Engineer: The target is a PqqD family protein from Bacteroides: MMIDNRILHTKNNLKLRKIGNQYMIVEVCDELINMSDVYSMNKTAANIWERIDKGGCTFDELLEFICDTYDVLKDKASYDLKKLLEEWESYGLIY

The starting antibody Fv, numbered sequentially along each chain, is: VH: EVQLVESGGGLVQPGGSLRLSCAASGFTLRRYKIHWVRQAPGKGLEWVASIIAYSGYISYADSVKGRFTISADTSKNTAYLQMNSLRAEDTAVYYCARDNLNIEVGFYDRAFHYWGQGTLVTVSS VL: DIQMTQSPSSLSASVGDRVTITCRASQSIYDYLAWYQQKPGKAPKLLIYSATTLQSGVPSRFSGSRSGTDFTLTISSLQPEDFATYYCQQLDSTPWTFGQGTKVEIK

Backbone model:
């Protein structure tokens, strides 16, 4: 997706669950978890998801969050974040 | 076991149409990226189109835009490639392929992990 | 579009040889590169993704590396089943372009 710095939102019926030592995005439909639509992610991805899920986040705010939380170079973080958000948008996880 | 089975190939005249099917088993197609890749006889691989049925994501190679339509029927767990206005250069084995469903930071598994065995399309007078 | 220039186009080698195949991307693609093996009449098979990560079930004699926009597939000791055509593919952005292929033939 183009970097227009719009506010990103998680899709409303998707919830992050920690199951044992794993993080998963599950779809909740009519109070039930759709077991066929589970997305697995690492802790870093889960933290990024939660930041967006707490009222939305622009790309720049998310990049700042990552650079403040992790010891990473900004250019690398920016490139990786763009690719991550492209994938999440293509799968319909964010809008 | 993950399997992809292509069907619908055959001999068709230039300007004709053909619909390919990619039947998926061992997984639910709905949320995965499904790709079509073709290989002309004796030539290399060329990506054609991709779909994610759940989100409506679709992407095409420029060489097929406006002539080919990728689609899916999740109730049949099957993806399709509708090929119209066929040309001799569309002659190829058509494969369908699937990515893994990996959306993690720092480990971007972008690759075509599973492939069908292909179906031959011959466009000839 | 990102072009993938693969070399050599073909090579002849003996069982036991170390084989090296290269791909060059026309722009930075970071680690978004996969390698595939294809035998005649068969579908491609994924060997390596993310430039260096060995796919499950692929023998350890296969390895991948990256230096800038140059990517290398190495077979440390060629086996009879490794005579095939090898393709790289960039996965940075659409169109998901492949290299032209490298045919590895018996010497």
């Amino acid at each position: 997706m183009m970097i227009d710095n719009r506010i990103l939102h998680t899709k409303n019926n998707l919830k992050l669950r920690k199951i044992g030592n794993q993080y998963m995005i599950v779809e909740v439909c009519d109070e039930l978890i759709n077991m066929s639509d589970v997305y697995s992610m690492n802790k870093t991805a889960a933290n990024i998801w939660e930041r967006i899920d707490k009222g939305g986040c622009t790309f720049d705010e998310l990049l700042e969050f990552i650079c403040d939380t992790y010891d990473v170079l900004k250019d690398k973080a920016s490139y990786d974040l763009k690719k991550l958000l492209e994938e999440w948008e293509s799968y319909g996880l964010i809008y | 076991e993950v399997q992809l089975v292509e069907s619908g190939g055959g001999l068709v005249q230039p300007g004709g149409s053909l619909r390919l099917s990619c039947a998926a088993s061992g997984f639910t197609l709905r949320r995965y990226k499904i790709h079509w890749v073709r290989q002309a006889p004796g030539k290399g691989l060329e990506w054609v189109a991709s779909i994610i049925a759940y989100s409506g994501y679709i992407s095409y190679a420029d060489s097929v835009k406006g002539r080919f339509t990728i689609s899916a029927d999740t109730s049949k767990n099957t993806a399709y490639l509708q090929m119209n206005s066929l040309r001799a250069e569309d002659t190829a084995v058509y494969y369908c392929a699937r990515d893994n469903l990996n959306i993690e930071v720092g480990f971007y598994d972008r690759a075509f992990h599973y492939w069908g065995q292909g179906t031959l399309v011959t466009v000839s007078s | 579009d990102i072009q993938m220039t693969q070399s050599p186009s073909s090579l002849s080698a003996s069982v036991g040889d170390r084989v090296t195949i290269t791909c060059r991307a026309s722009q930075s693609i970071y680690d978004y590169l996969a390698w595939y093996q294809q035998k005649p009449g068969k579908a491609p098979k994924l060997l390596i993704y993310s430039a260096t990560t060995l796919q499950s079930g692929v023998p350890s004699r296969f390895s991948g590396s990256r230096s800038g926009t140059d990517f290398t597939l190495t077979i440390s000791s060629l086996q009879p089943e490794d005579f095939a055509t090898y393709y790289c593919q960039q996965l940075d952005s659409t169109p998901w372009t492949f290299g032209q292929g490298t045919k590895v033939e018996i010497k």

All structures and binding outcomes here are computational estimates, and none has been measured.

Does heavy L101I/R110K reduce the predicted affinity for the target?

Analyst: Yes, it reduces it. In CDR-H3, heavy I101 rests against target Y39 and Y91 as leucine does. Heavy R110 forms salt bridges with target E86 and E87, whereas lysine keeps only E87. Arginine's broader charged group may span the two acids better, though the swaps are not separated here. The start remains the running best.

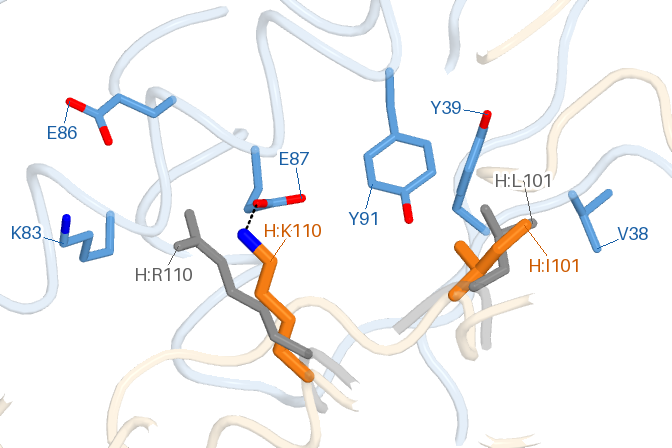
Heavy R110K and L101I near target Y39, E86, E87 and Y91, with old side chains gray, new ones orange and target residues blue. The close-ups each come from a single predicted structure, whose polar contacts are dashed; a bond that most other predictions lack is treated as absent in the text.

Engineer: Is predicted binding diminished with heavy L101T and light S28D/Y30M?

Analyst: Yes, diminished. Heavy T101 still meets target Y39 and Y91, but is smaller and more polar than leucine. In CDR-L1, light Y30 lies against target K76 and Y79, while methionine retains only Y79. Light residue 28 just grazes that tyrosine either way. Reduced nonpolar coverage may be the cost, and the swaps are dropped.

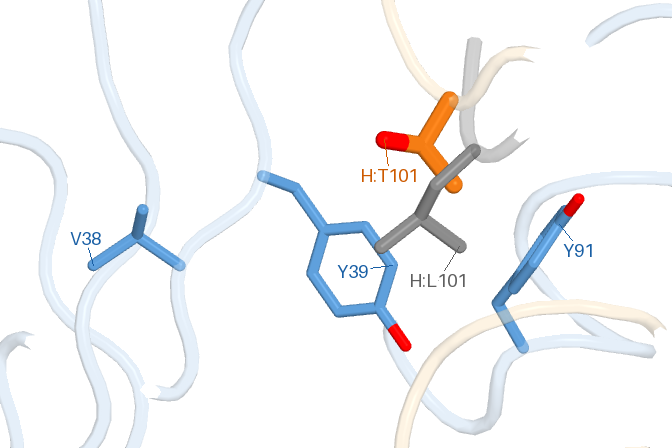
Heavy L101T with target V38, Y39 and Y91.

Engineer: After heavy I52F/R110H, is the binder expected to bind more or less avidly?

Analyst: Much less avidly, it seems, with no reliable placement on the target. Heavy I52 in CDR-H2 sits against target S90 and Y91, where a phenyl ring might be crowded. Histidine is shorter than arginine and mostly uncharged, so it probably serves target E86 and E87 poorly. Neither swap is kept.

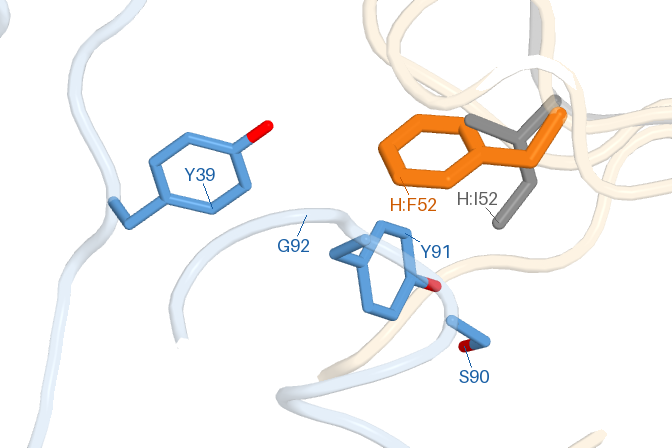
Heavy I52F laid onto the earlier design's pose, near target Y39, S90 and Y91.

Engineer: Verdict on heavy R31W/Y54W with light D92V?

Analyst: Strongly detrimental in the prediction, and the binding arrangement becomes uncertain. In the running best, heavy R31 in CDR-H1 pairs with target E27 and D37, and heavy Y54 hydrogen-bonds to E27. Light D92 in CDR-L3 bonds to target Y79 and K83. Tryptophan and valine cannot replace those salt bridges, which may explain the loss.

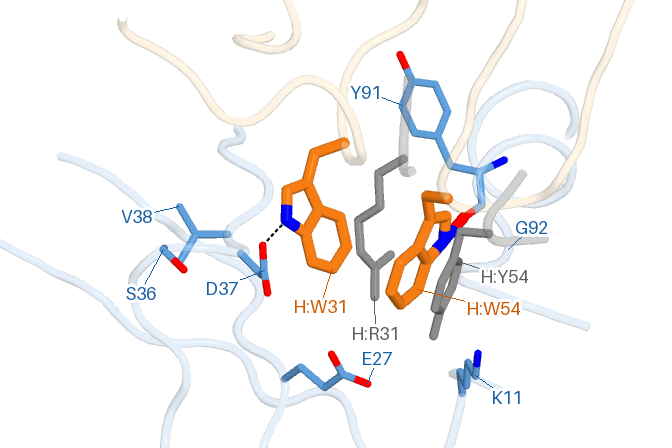
Heavy R31W and Y54W near target K11, E27 and D37.

Engineer: Does heavy I52M/D99N/I103L lower the computed affinity?

Analyst: No, it raises it. Heavy L103 keeps isoleucine's contacts with target Y39, W88 and Y91 and its backbone hydrogen bond to W88, while trading M41 for L93. Heavy M52 keeps target Y91 but leaves S90, which now hydrogen-bonds to heavy K33. Heavy N99 brushes target Y91, where aspartate has no lasting contact. The set may fit this largely nonpolar patch better, though no single swap can take the credit. It becomes the running best.

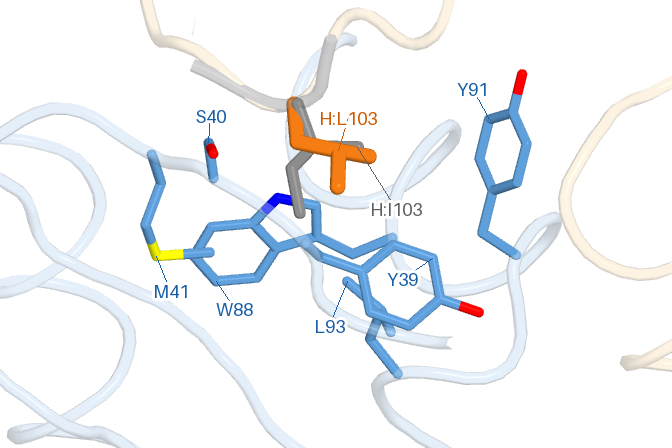
Heavy I103L among target Y39, M41, W88, Y91 and L93.

Engineer: Is modelled binding diminished in the light W96Y variant?

Analyst: Yes, greatly, so tryptophan stays. Neither side chain at this CDR-L3 position touches the target consistently. Yet heavy L103 loses target Y91 and heavy V105 loses target L84, while light D31 gains a salt bridge to target K76. Direct contacts do not explain this; the tryptophan may support the neighboring CDR-H3 loop.

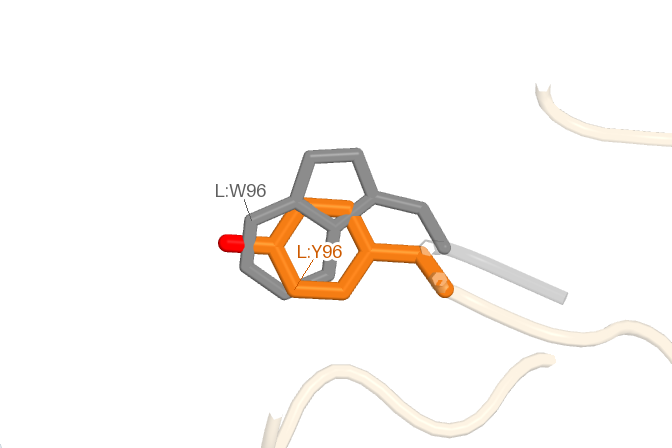
Light W96Y, with no target residue close enough to be drawn.

Engineer: With heavy K33Y/N99D, is predicted binding more or less avid?

Analyst: Far less avid, and the complex cannot be placed with confidence. Heavy K33 forms a salt bridge with target E87, hydrogen-bonds to S90 and leans on Y91. Tyrosine cannot supply its charge. Heavy N99D merely restores the starting residue, so the lost lysine is the likelier cause, although it is not isolated. Both are discarded.

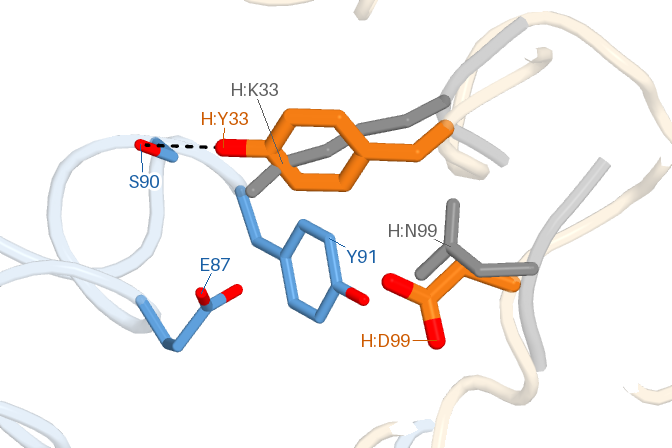
Heavy K33Y and N99D near target E87, S90 and Y91.

Engineer: What is the verdict on heavy N102A/R110K?

Analyst: It is predicted to be very detrimental. The binder shifts, and heavy K110 only skims target E87, without arginine's salt bridges. Heavy N102 has just a glancing contact with target E87, as alanine does with N42. Heavy L103 also loses target Y39 and its backbone bond to W88. Despite new contacts elsewhere, the pair seems to unseat CDR-H3, and the running best stands.

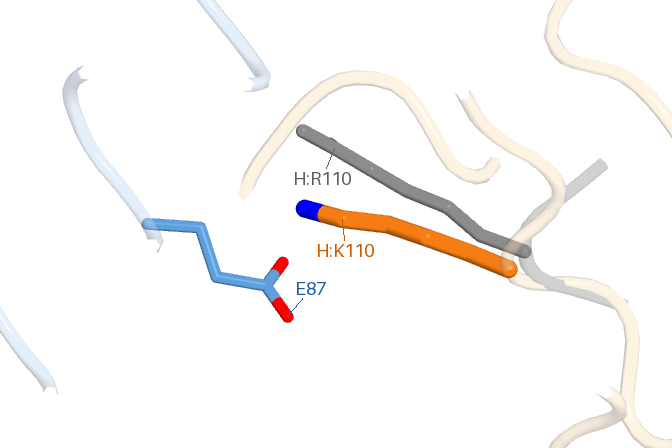
Heavy R110K near target E87, with the old binder laid onto the new pose.

Engineer: Does heavy R110W reduce the expected affinity?

Analyst: Yes, sharply. Tryptophan lies across target K83, L84 and E87 and removes a positive charge from beside K83. However, the salt bridges to target E86 and E87 disappear, as does the one between light D92 and target K83. This lone swap suggests that arginine's charge pairing is worth more than extra bulk, so arginine stays.

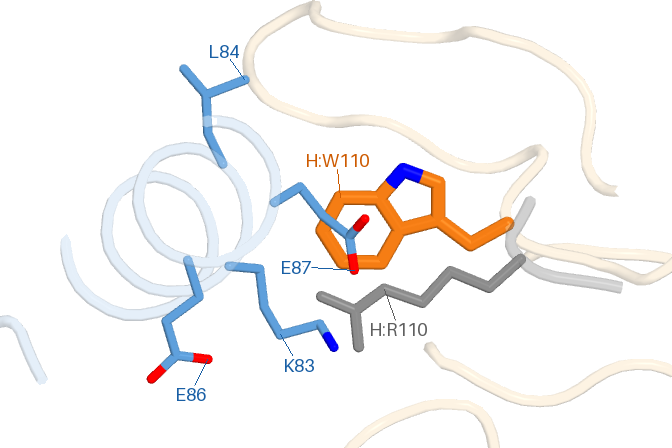
Heavy R110W with target K83, L84, E86 and E87.

Engineer: Is computed binding diminished by heavy Y54F/Y57S?

Analyst: Yes, severely. In the running best, heavy Y54 hydrogen-bonds to target K11 and E27. Phenylalanine lacks the hydroxyl and only grazes target Y39 and Y91. Heavy Y57 covers target S90, while serine makes no stable contact. Heavy R110 also loses its bridge to target E86, so trimming these CDR-H2 residues may loosen the wider interface. Both tyrosines are retained.

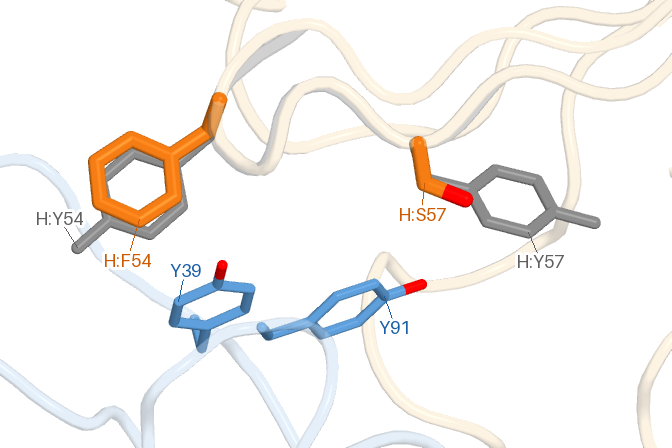
Heavy Y54F and Y57S near target Y39 and Y91, with the old binder laid onto the new pose.

Engineer: After heavy L103R/Y108F, does the modelled binder hold on more or less avidly?

Analyst: Much less avidly, in a shifted pose. Heavy R103 leaves leucine's patch of target Y39, W88, Y91 and L93, and only brushes S40 and M41. Burying a charge there is probably costly. Heavy Y108 hydrogen-bonds to target K76 and D80, whereas phenylalanine ends up against L84 and Y91. Neither swap carries forward.

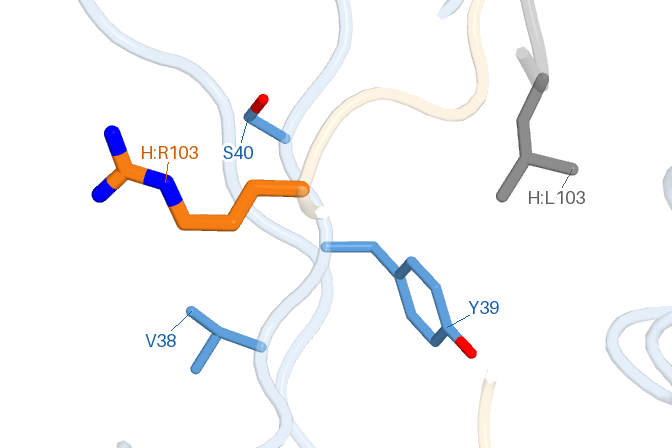
Heavy L103R near target V38, Y39 and S40, with the old binder laid onto the new pose.

Engineer: Verdict on heavy R30D/E104T?

Analyst: Highly detrimental, by prediction. Heavy T104 keeps glutamate's contacts with target M41 and N42 and adds hydrogen bonds to N42. But heavy D30 gives up arginine's salt bridges to target E27 and D37 and makes no steady contact. Reversing the charge beside those acids plausibly outweighs any local gain. The pair is dropped.

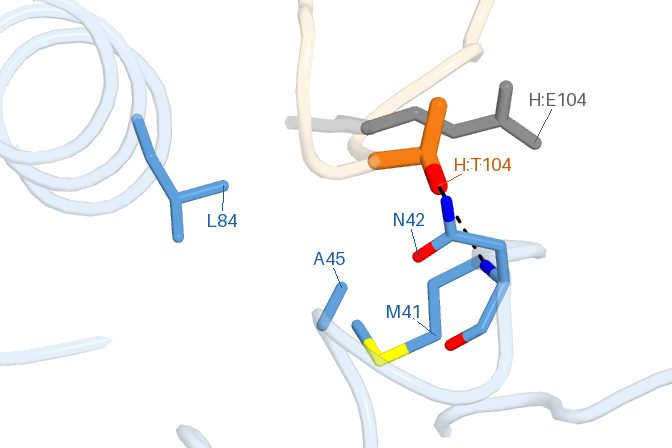
Heavy E104T with target M41, N42, A45 and L84.

Engineer: Does heavy Y108E with light Y30W cut the predicted affinity?

Analyst: Yes, it does. Light W30 reaches target K76 as well as Y79, the tyrosine's partner in the running best. Heavy E108, however, loses the hydrogen bonds to target K76 and D80 and finds no lasting replacement. Its charge may be unwelcome near that aspartate. Heavy V105 also loses target L84, and the running best is unchanged.

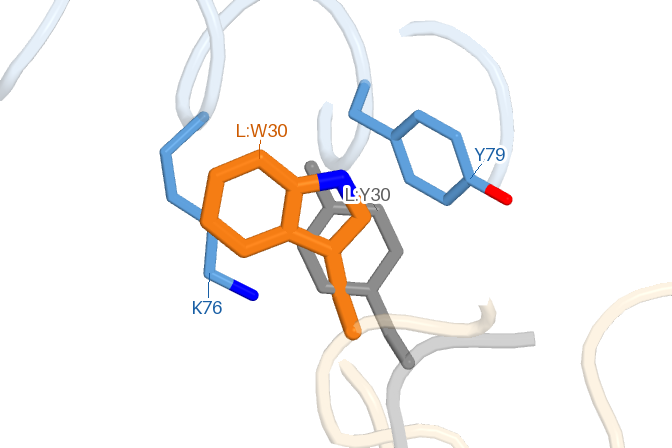
Light Y30W beside target K76 and Y79.

Engineer: Is binding predicted to be diminished with heavy E104D and light Y32F?

Analyst: No, it is enhanced. Heavy D104 still touches target M41 and N42 and adds a hydrogen bond to the N42 backbone, perhaps because the shorter acid is better placed. Light F32 keeps tyrosine's contacts with target Y79 and K83, suggesting that the ring suffices. Heavy Y108 also gains contact with target Y79. The swaps enter the running best together, their separate contributions unknown.

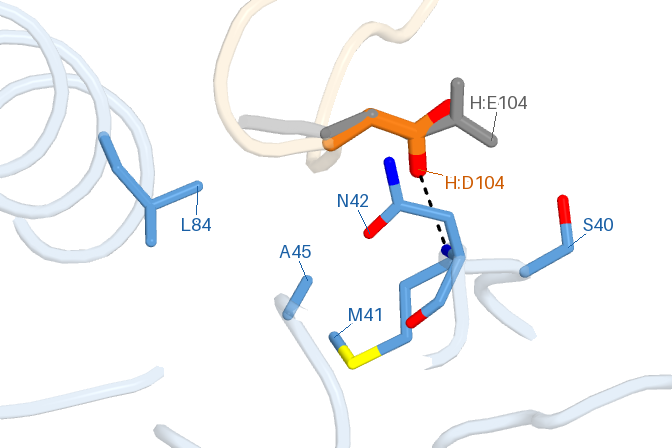
Heavy E104D near target S40, M41 and N42.

Engineer: After heavy G106K/Y108K, is expected binding more or less avid?

Analyst: Far less avid, it seems. Heavy K108 replaces tyrosine's hydrogen bonds to target K76 and D80, and its contact with Y79, with a likely repulsion from K76. Heavy G106 lightly touches target D80, but lysine there finds no steady partner and may restrict the loop's shape. Both are set aside.

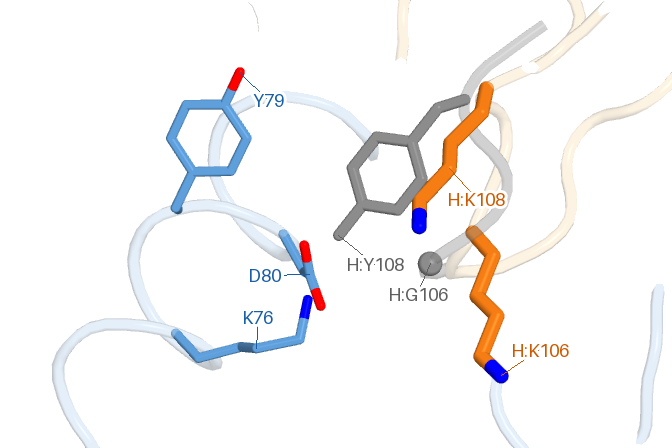
Heavy Y108K and G106K near target K76, Y79 and D80.

Engineer: And the verdict on heavy Y57K?

Analyst: Very detrimental in the model. Lysine still touches target S90, as tyrosine does, while heavy Y108 loses its hydrogen bond to target K76. These changes do not readily explain so large a drop. The earlier design with serine here also fares badly, which fits a preference for the broad ring. Tyrosine stays.

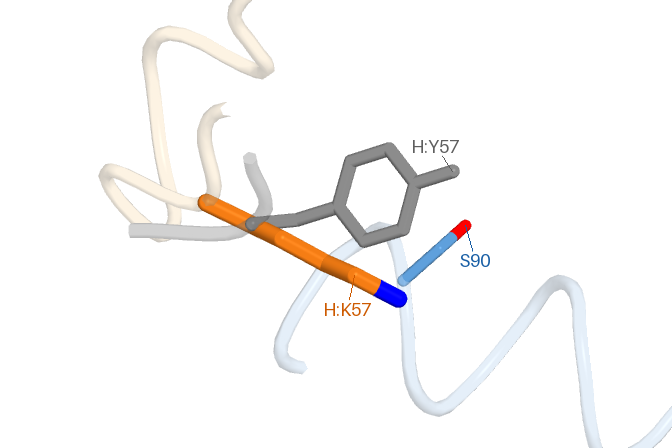
Heavy Y57K beside target S90.

Engineer: Does heavy V105F reduce the computed affinity?

Analyst: No, it raises it. Valine in this CDR-H3 position touches target T44 and L84. Phenylalanine keeps both, along with the backbone hydrogen bond to target N42, and extends to A45, I48, I66, D80 and L81. The ring appears to fill a mostly hydrophobic pocket between helices that valine only begins to enter. This lone swap earns the credit and joins the running best.

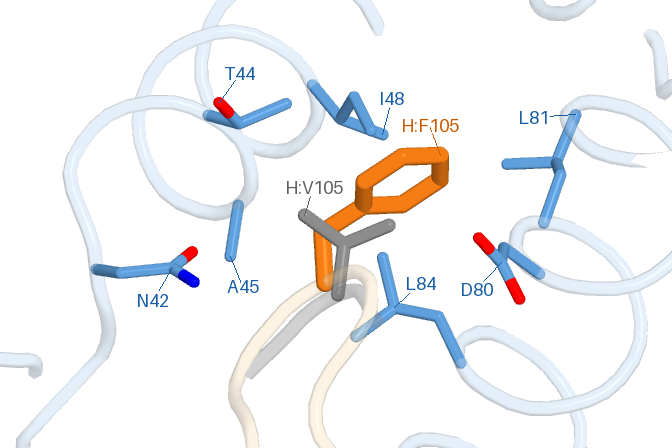
Heavy V105F among target T44, A45, I48, D80, L81 and L84.

Engineer: Is predicted binding diminished in the heavy R31G/S55D/R110Y variant?

Analyst: Yes, drastically, and no dependable pose emerges. Heavy R31 pairs with target D37 and hydrogen-bonds to the S36 and V38 backbone, which glycine has no side chain to do. Heavy S55 donates a hydrogen bond to the target S90 backbone, a role aspartate is poorly suited to. Heavy Y110 lacks the charge for target E86 and E87. Any of these could contribute, and none is kept.

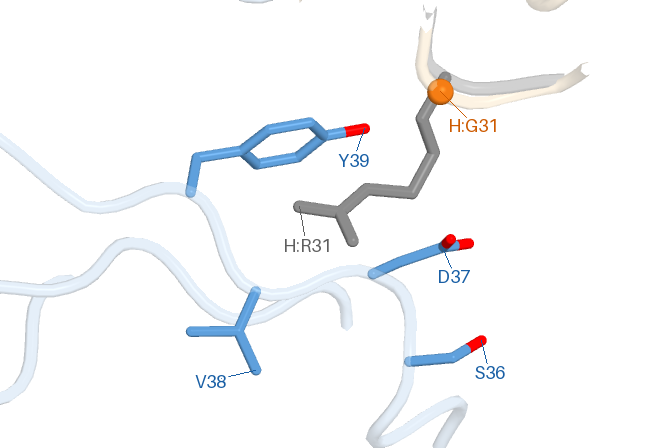
Heavy R31G laid onto the earlier design's pose, near target S36, D37, V38 and Y39.

Engineer: Which design is best overall?

Analyst: The one carrying heavy I52M/D99N/I103L/E104D/V105F and light Y32F. It is predicted to bind far better than the start, with a confidently modelled interface.

Its sequence is: VH: EVQLVESGGGLVQPGGSLRLSCAASGFTLRRYKIHWVRQAPGKGLEWVASIMAYSGYISYADSVKGRFTISADTSKNTAYLQMNSLRAEDTAVYYCARNNLNLDFGFYDRAFHYWGQGTLVTVSS VL: DIQMTQSPSSLSASVGDRVTITCRASQSIYDFLAWYQQKPGKAPKLLIYSATTLQSGVPSRFSGSRSGTDFTLTISSLQPEDFATYYCQQLDSTPWTFGQGTKVEIK

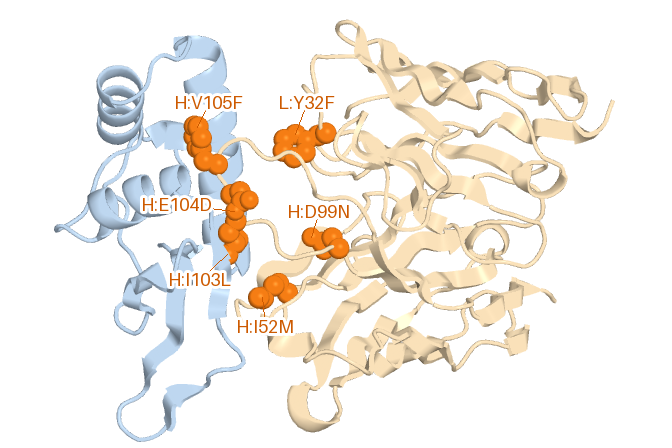
The whole final complex, with the target pale blue, the binder pale orange and side chains that differ from the start as orange spheres.

Engineer: What does this target want from a binder?

Analyst: The predictions favor a nonpolar CDR-H3 core: phenylalanine at heavy 105 for the pocket around target I48, L81 and L84, and leucines at heavy 101 and 103 against target Y39 and Y91. Beside them, aspartate at heavy 104 suits the target N42 backbone.

Around that core, they favor matched charges: heavy R30 and R31 for the target's E27 and D37 patch, heavy K33 and R110 for its E86 and E87 patch, and light D92 for target K83. Tyrosines are preferred at heavy 57, over target S90, and heavy 108, between target K76 and D80. Rings at light 30 and 32 suit target Y79.

They argue against removing those charges, putting a charge at heavy 103 or 108, or swapping light W96 for tyrosine, even though it makes no steady target contact. Many of these preferences come from combined swaps, so the firmest are those seen alone: heavy F105, R110 and Y57, and light W96.